# Designing a nanobody against a GIY-YIG domain protein

The target was a GIY-YIG domain-containing protein from Paenibacillaceae, and the sequence used may represent just one of its domains. The binding site combined the target's N-terminal stretch with neighbouring strands and loops, a surface rich in phenylalanine and leucine.

Target sequence: MDSIQFHELFDDFGLVPSYDKPAVKAYCKEQRGKRGVYAMFDQNFQCLYVGCSIDLKGRLDDHLYCNKLKGHQGEVLFVGVRYVEELDVIERKYIRELNPKLNTFRYNY

The starting binder was a nanobody of 113 residues: QVQLQESGGGLVQAGGSLRLSCAASGNTSKVNIMGWYRQAPGKEREFVAAIDRGGSTNYADSVKGRFTISRDNAKNTVYLQMNSLKPEDTAVYYCASVNLDYWGQGTQVTVSS

Residues are numbered sequentially along each chain, without an antibody numbering scheme. Every structure and binding effect described here was computed, and none was measured. A script chose the mutations, applying them each time to the running best.

## CDR1 and the surrounding loops

The opening design changed the binder's Ile33 to Phe and Asn99 to Phe. Ile33, in CDR1, lay against the target's Phe13, Gly14, Leu15 and Phe78, while Asn99, in CDR3, also touched Phe13. Predicted binding was weaker, and the complex could not be modelled with confidence. Two new rings may have crowded the area around Phe13, though neither can be blamed individually.

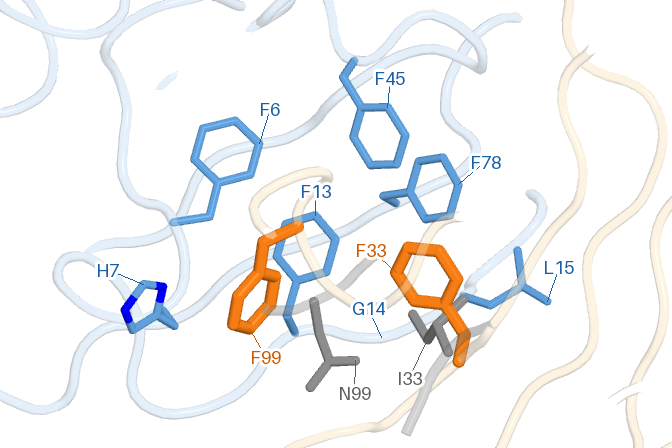
Ile33 to Phe and Asn99 to Phe near the target's Phe13, Leu15 and Phe78, with old side chains gray, new ones orange and target residues blue. Each close-up shows one of several predicted models, with close polar atoms joined by dashes; the text goes by what most predictions agree on, which may be fewer bonds.

Next came Ile33 to Arg alone, at the same hydrophobic patch. This was predicted to be very harmful, and no reliable binding arrangement emerged. A long, charged side chain is probably a poor substitute for a compact hydrocarbon among nonpolar neighbours.

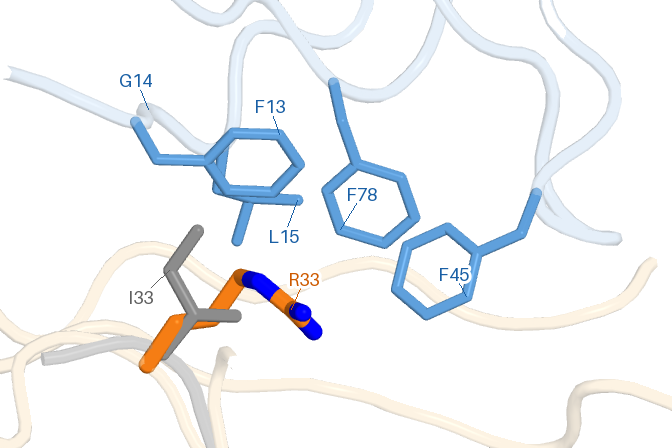
Ile33 to Arg, laid onto the earlier design's pose, beside the target's Phe13, Gly14, Leu15 and Phe78.

In CDR2, the binder's Thr57 only grazed the target's Leu15. Changing Thr57 to Lys left predicted binding about the same. The lysine brushed the target's Asp20, apparently too lightly for the opposite charges to matter, and the starting design remained the running best.

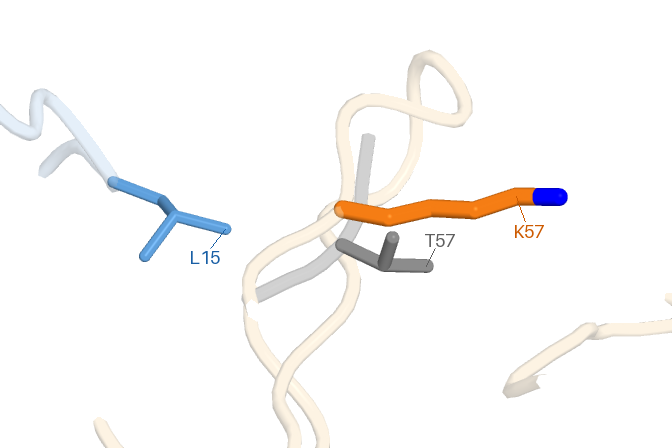
Thr57 to Lys, shown with the target's Leu15.

Another design paired Ile33 to Ser with Asp101 to Pro. Ile33 covered the Phe13 patch, whereas Asp101, in CDR3, skimmed the target's Ser3, Ile4 and Phe6. The pair was predicted to weaken binding greatly, leaving the nanobody's placement uncertain. Serine offers little nonpolar surface and proline restricts the backbone, so either could have contributed.

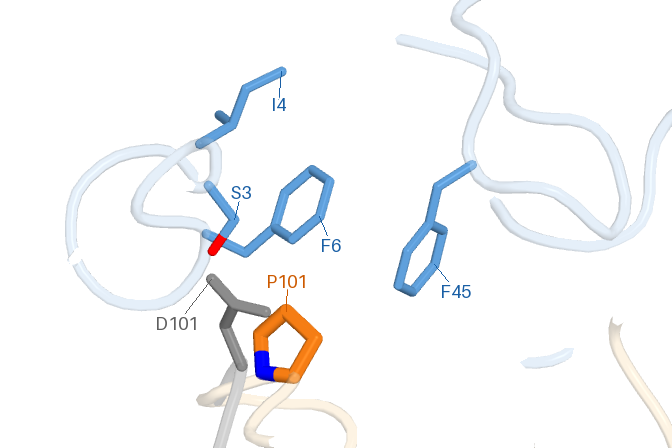
Asp101 to Pro, laid onto the earlier design's pose, near the target's Ser3, Ile4, Phe6 and Phe45.

Ile33 to Thr kept a branched side chain facing the target's Phe13, Leu15 and Phe78. Predicted binding was much weaker, with no dependable model of the complex. Threonine is shorter and carries a hydroxyl, which suggests that branching alone could not satisfy this patch.

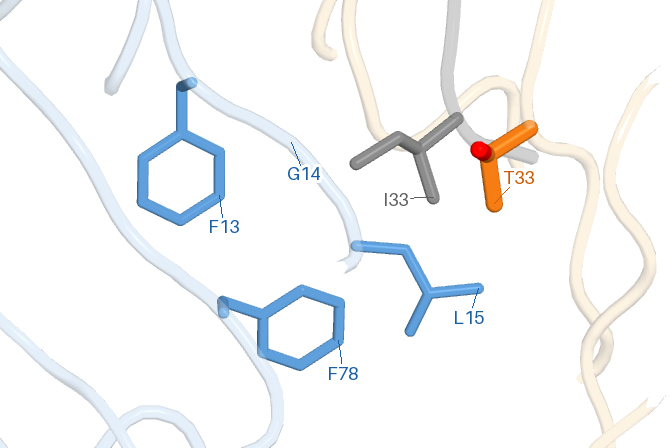
Ile33 to Thr against the target's Phe13, Gly14, Leu15 and Phe78.

Ile33 to Tyr was then combined with Leu100 to Glu, altering both the patch contact and a CDR3 residue that lightly touched the target's His7. Together they were predicted to diminish binding sharply, and the binding mode was unresolved. Tyrosine's bulk is a plausible cause, but the added charge was not tested separately.

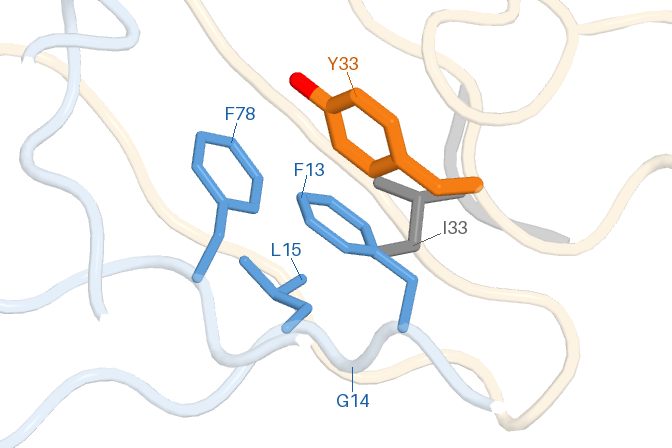
Ile33 to Tyr, laid onto the earlier design's pose, with the target's Phe13, Gly14, Leu15 and Phe78.

## The Leu15 surface and the target's N-terminus

The binder's Asp52, in CDR2, rested on the target's Leu15, and Asp101 sat at the fringe of Ser3, Ile4 and Phe6. Changing Asp52 to Tyr and Asp101 to Glu was predicted to be very harmful. Without a trustworthy structure there were no contacts to explain why, although the tyrosine may have needed more room than was available.

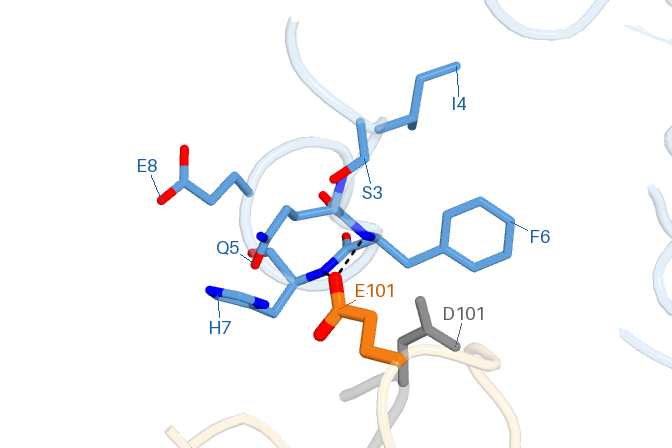
Asp101 to Glu alongside the target's stretch from Ser3 to Glu8.

The following design made Ala50 to Val and Asp101 to Arg. Ala50 was another CDR2 neighbour of the target's Leu15, and Asp101 had only its glancing N-terminal contacts. This combination was predicted to strengthen binding and became the running best. Val50 reached Phe78 as well as Leu15, and Arg101 settled against Phe6 and Phe45, though the binder's Asn58 lost contact with the target's Pro17. Both new side chains plausibly covered more hydrophobic surface, so the credit cannot be divided.

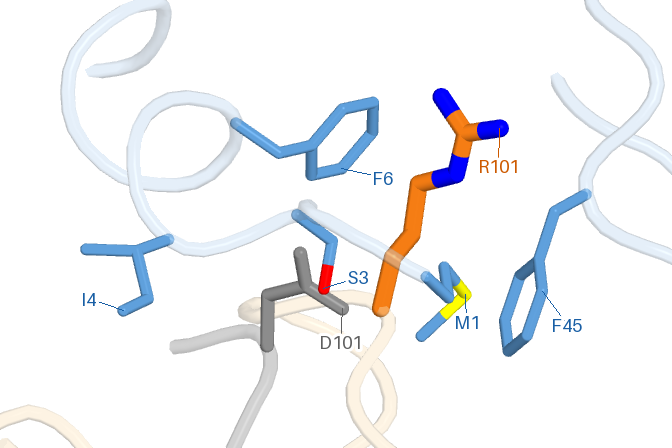
Asp101 to Arg among the target's Ser3, Ile4, Phe6 and Phe45.

## The phenylalanine cluster

With Val50 and Arg101 in place, Asn32 to Ala was tried alongside Ile33 to Arg. The binder's Asn32 had hydrogen-bonded to the backbone of the target's Phe13, next to Ile33's patch. Predicted binding was far weaker, and no convincing complex formed in the model. Arg33 had already had a similar effect alone, so little can be concluded about Asn32.

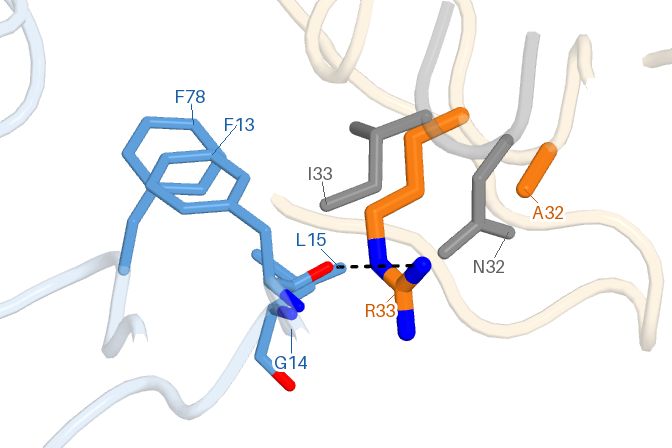
Asn32 to Ala and Ile33 to Arg near the target's Phe13, Gly14, Leu15 and Phe78.

In CDR3, the binder's Val98 nestled against the target's Phe45 and Phe78. Val98 to Leu was predicted to weaken binding. Leucine kept Phe78 but lost Phe45, suggesting that valine's compact shape suited the two rings better.

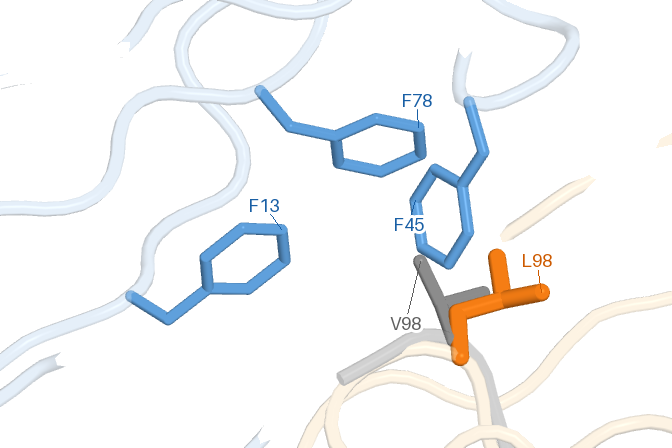
Val98 to Leu with the target's Phe13, Phe45 and Phe78.

Further along the loop, Leu100 to Gly and Arg101 to Ile replaced residues lying on the target's His7 and on Phe6 and Phe45, respectively. The pair was predicted to be harmless, with no gain, and was not kept. Gly100 just skirted Gln5, Phe6 and His7, while Ile101 retained both rings. The binder's Val98 also picked up a Phe13 contact as Asn99 lost one. Nonpolar contact at position 101 may have mattered more than charge.

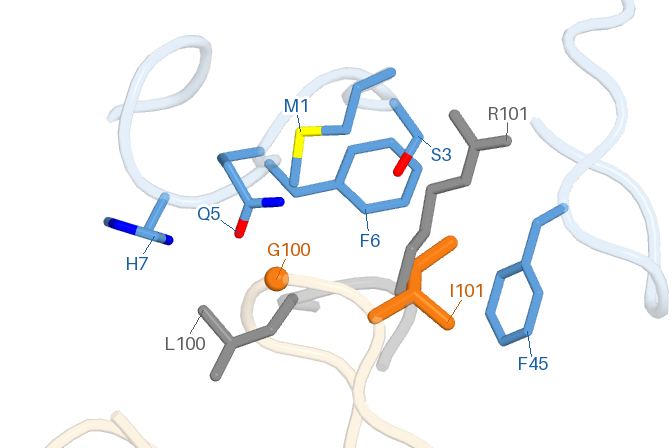
Leu100 to Gly and Arg101 to Ile beside the target's Gln5, Phe6, His7 and Phe45.

Ile33 to Trp put the largest side chain where isoleucine had met the target's Phe13, Gly14, Leu15 and Phe78. It was predicted to diminish binding severely, and the nanobody could not be placed reliably. Hydrophobicity without the matching shape was apparently not enough.

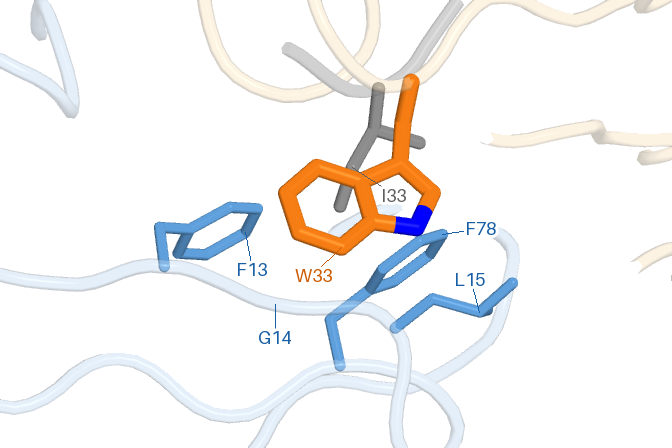
Ile33 to Trp facing the target's Phe13, Gly14, Leu15 and Phe78.

Ile33 to Val trimmed a single carbon from that same contact, and Leu100 to Arg accompanied it at the target's His7. Predicted binding was much weaker, again without a credible arrangement of the partners. Even valine may have been too small, but the arginine could also have been responsible.

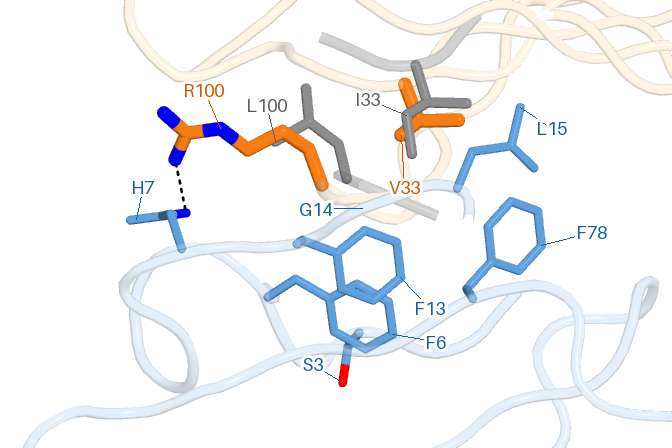
Ile33 to Val and Leu100 to Arg with the target's His7, Phe13, Leu15 and Phe78.

## CDR3 along the N-terminal stretch

Arg101 to Leu removed the charge from the binder residue lying on the target's Phe6 and Phe45. Predicted binding hardly moved, and arginine stayed. Leucine touched the same rings, supporting the idea that arginine contributed mainly through its hydrocarbon stem.

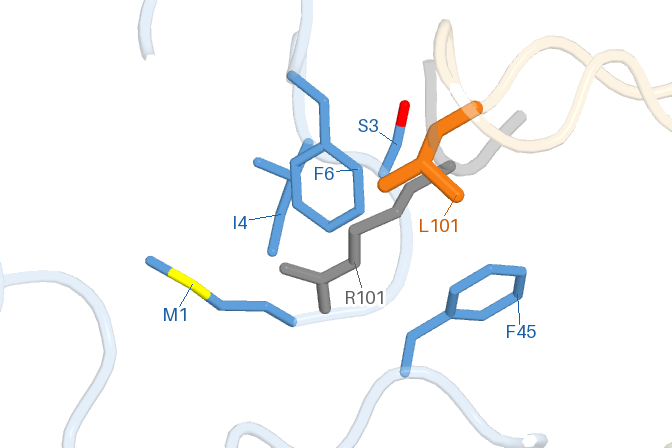
Arg101 to Leu near the target's Ser3, Ile4, Phe6 and Phe45.

Asn99 to Glu changed a binder residue that leaned on the target's Phe13. It was predicted to boost binding and joined the running best. Glu99 kept that contact, and its backbone hydrogen-bonded to the backbone of Phe6 and His7. The binder's Val98 gained Phe6 and Phe13, and Arg101 bonded to the Ile4 backbone, while Asn32 lost its bond to Phe13. Since Glu99's new bonds used main-chain atoms, the benefit probably came from a better-seated loop.

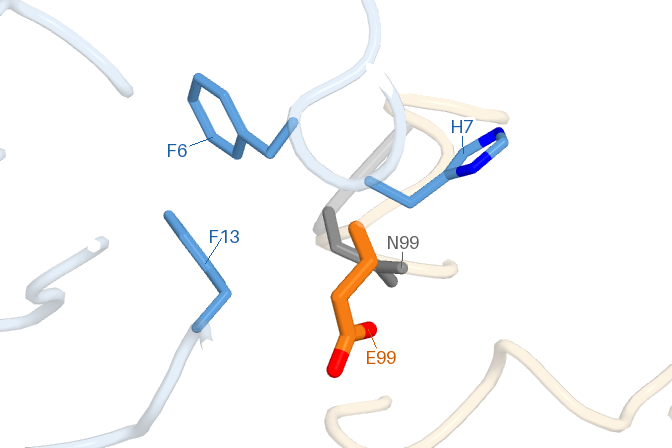
Asn99 to Glu with the target's Phe6, His7 and Phe13.

By now the binder's Leu100 lay on the target's His7 and made a backbone hydrogen bond to Gln5. Leu100 to Gln was predicted to be neutral and was not carried forward. Glutamine kept His7, but the Gln5 bond disappeared, as did the contacts of Val98 with Phe6 and Arg101 with Gln5. The contacts do not explain why these losses cost so little.

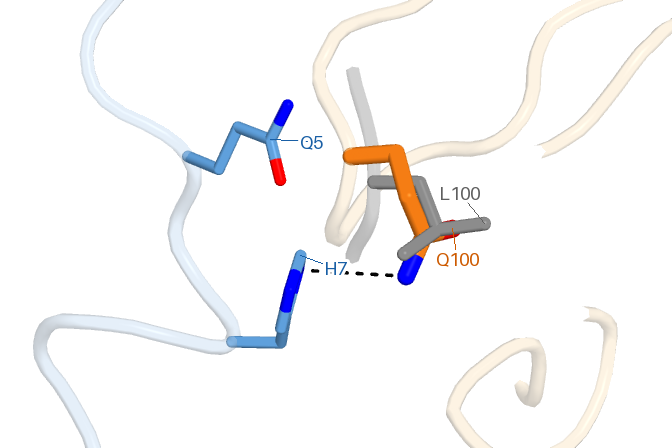
Leu100 to Gln beside the target's Gln5 and His7.

## The CDR2 rim

The binder's Ser56 made only faint contact with the target's Leu15. Ser56 to Thr was predicted to be helpful and became the running best. Thr56 pressed against both Leu15 and Pro17, although Arg101 lost its hydrogen bond to Ile4. The extra methyl group likely filled space along this nonpolar edge.

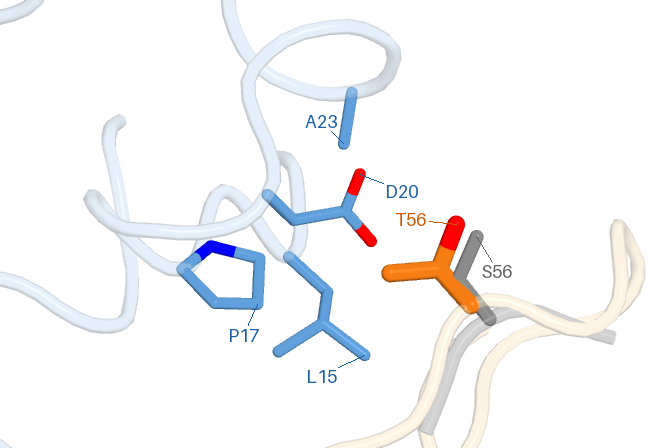
Ser56 to Thr near the target's Leu15, Pro17, Asp20 and Ala23.

## What the target wants

The best design overall carried Ala50 to Val, Ser56 to Thr, Asn99 to Glu and Asp101 to Arg. Its predicted binding was far stronger than that of the start, and its interface was modelled with confidence.

Final sequence: QVQLQESGGGLVQAGGSLRLSCAASGNTSKVNIMGWYRQAPGKEREFVAVIDRGGTTNYADSVKGRFTISRDNAKNTVYLQMNSLKPEDTAVYYCASVELRYWGQGTQVTVSS

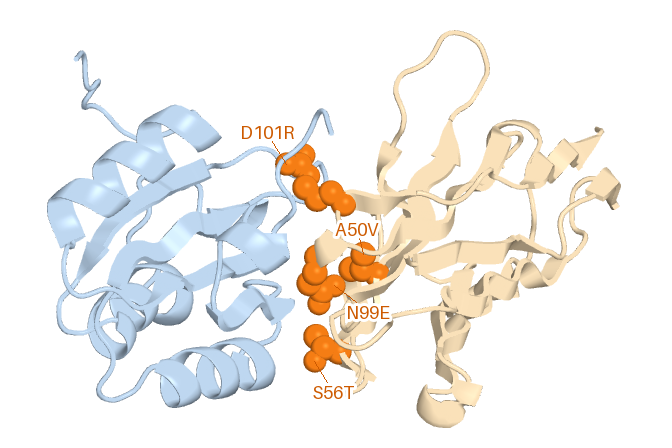
The whole final complex, with the target pale blue, the binder pale orange and side chains that differ from the start as orange spheres.

The predictions favored closely fitted hydrophobic side chains at the centre: the binder's Ile33 on the target's Phe13, Gly14, Leu15 and Phe78, and Val98 among Phe6, Phe13, Phe45 and Phe78. Around the target's Leu15 they favored modest additions, namely Thr56 and, as part of a pair, Val50.

In CDR3, they favored Glu99, with its backbone bonded to the target's N-terminal stretch. Position 101 accepted arginine, leucine or isoleucine, all able to lay hydrocarbon against Phe6, and position 100 tolerated glutamine or, alongside Ile101, glycine. The binder's Tyr37, Phe47 and Asn58 were never varied, but held contacts with the target's Gln43, Leu77 and Tyr19.

Above all, the predictions argued against replacing Ile33, since every design that did so fared worse, whether the substitute was larger, smaller or charged. They also disfavored leucine at position 98 and the pairing of Tyr52 with Glu101.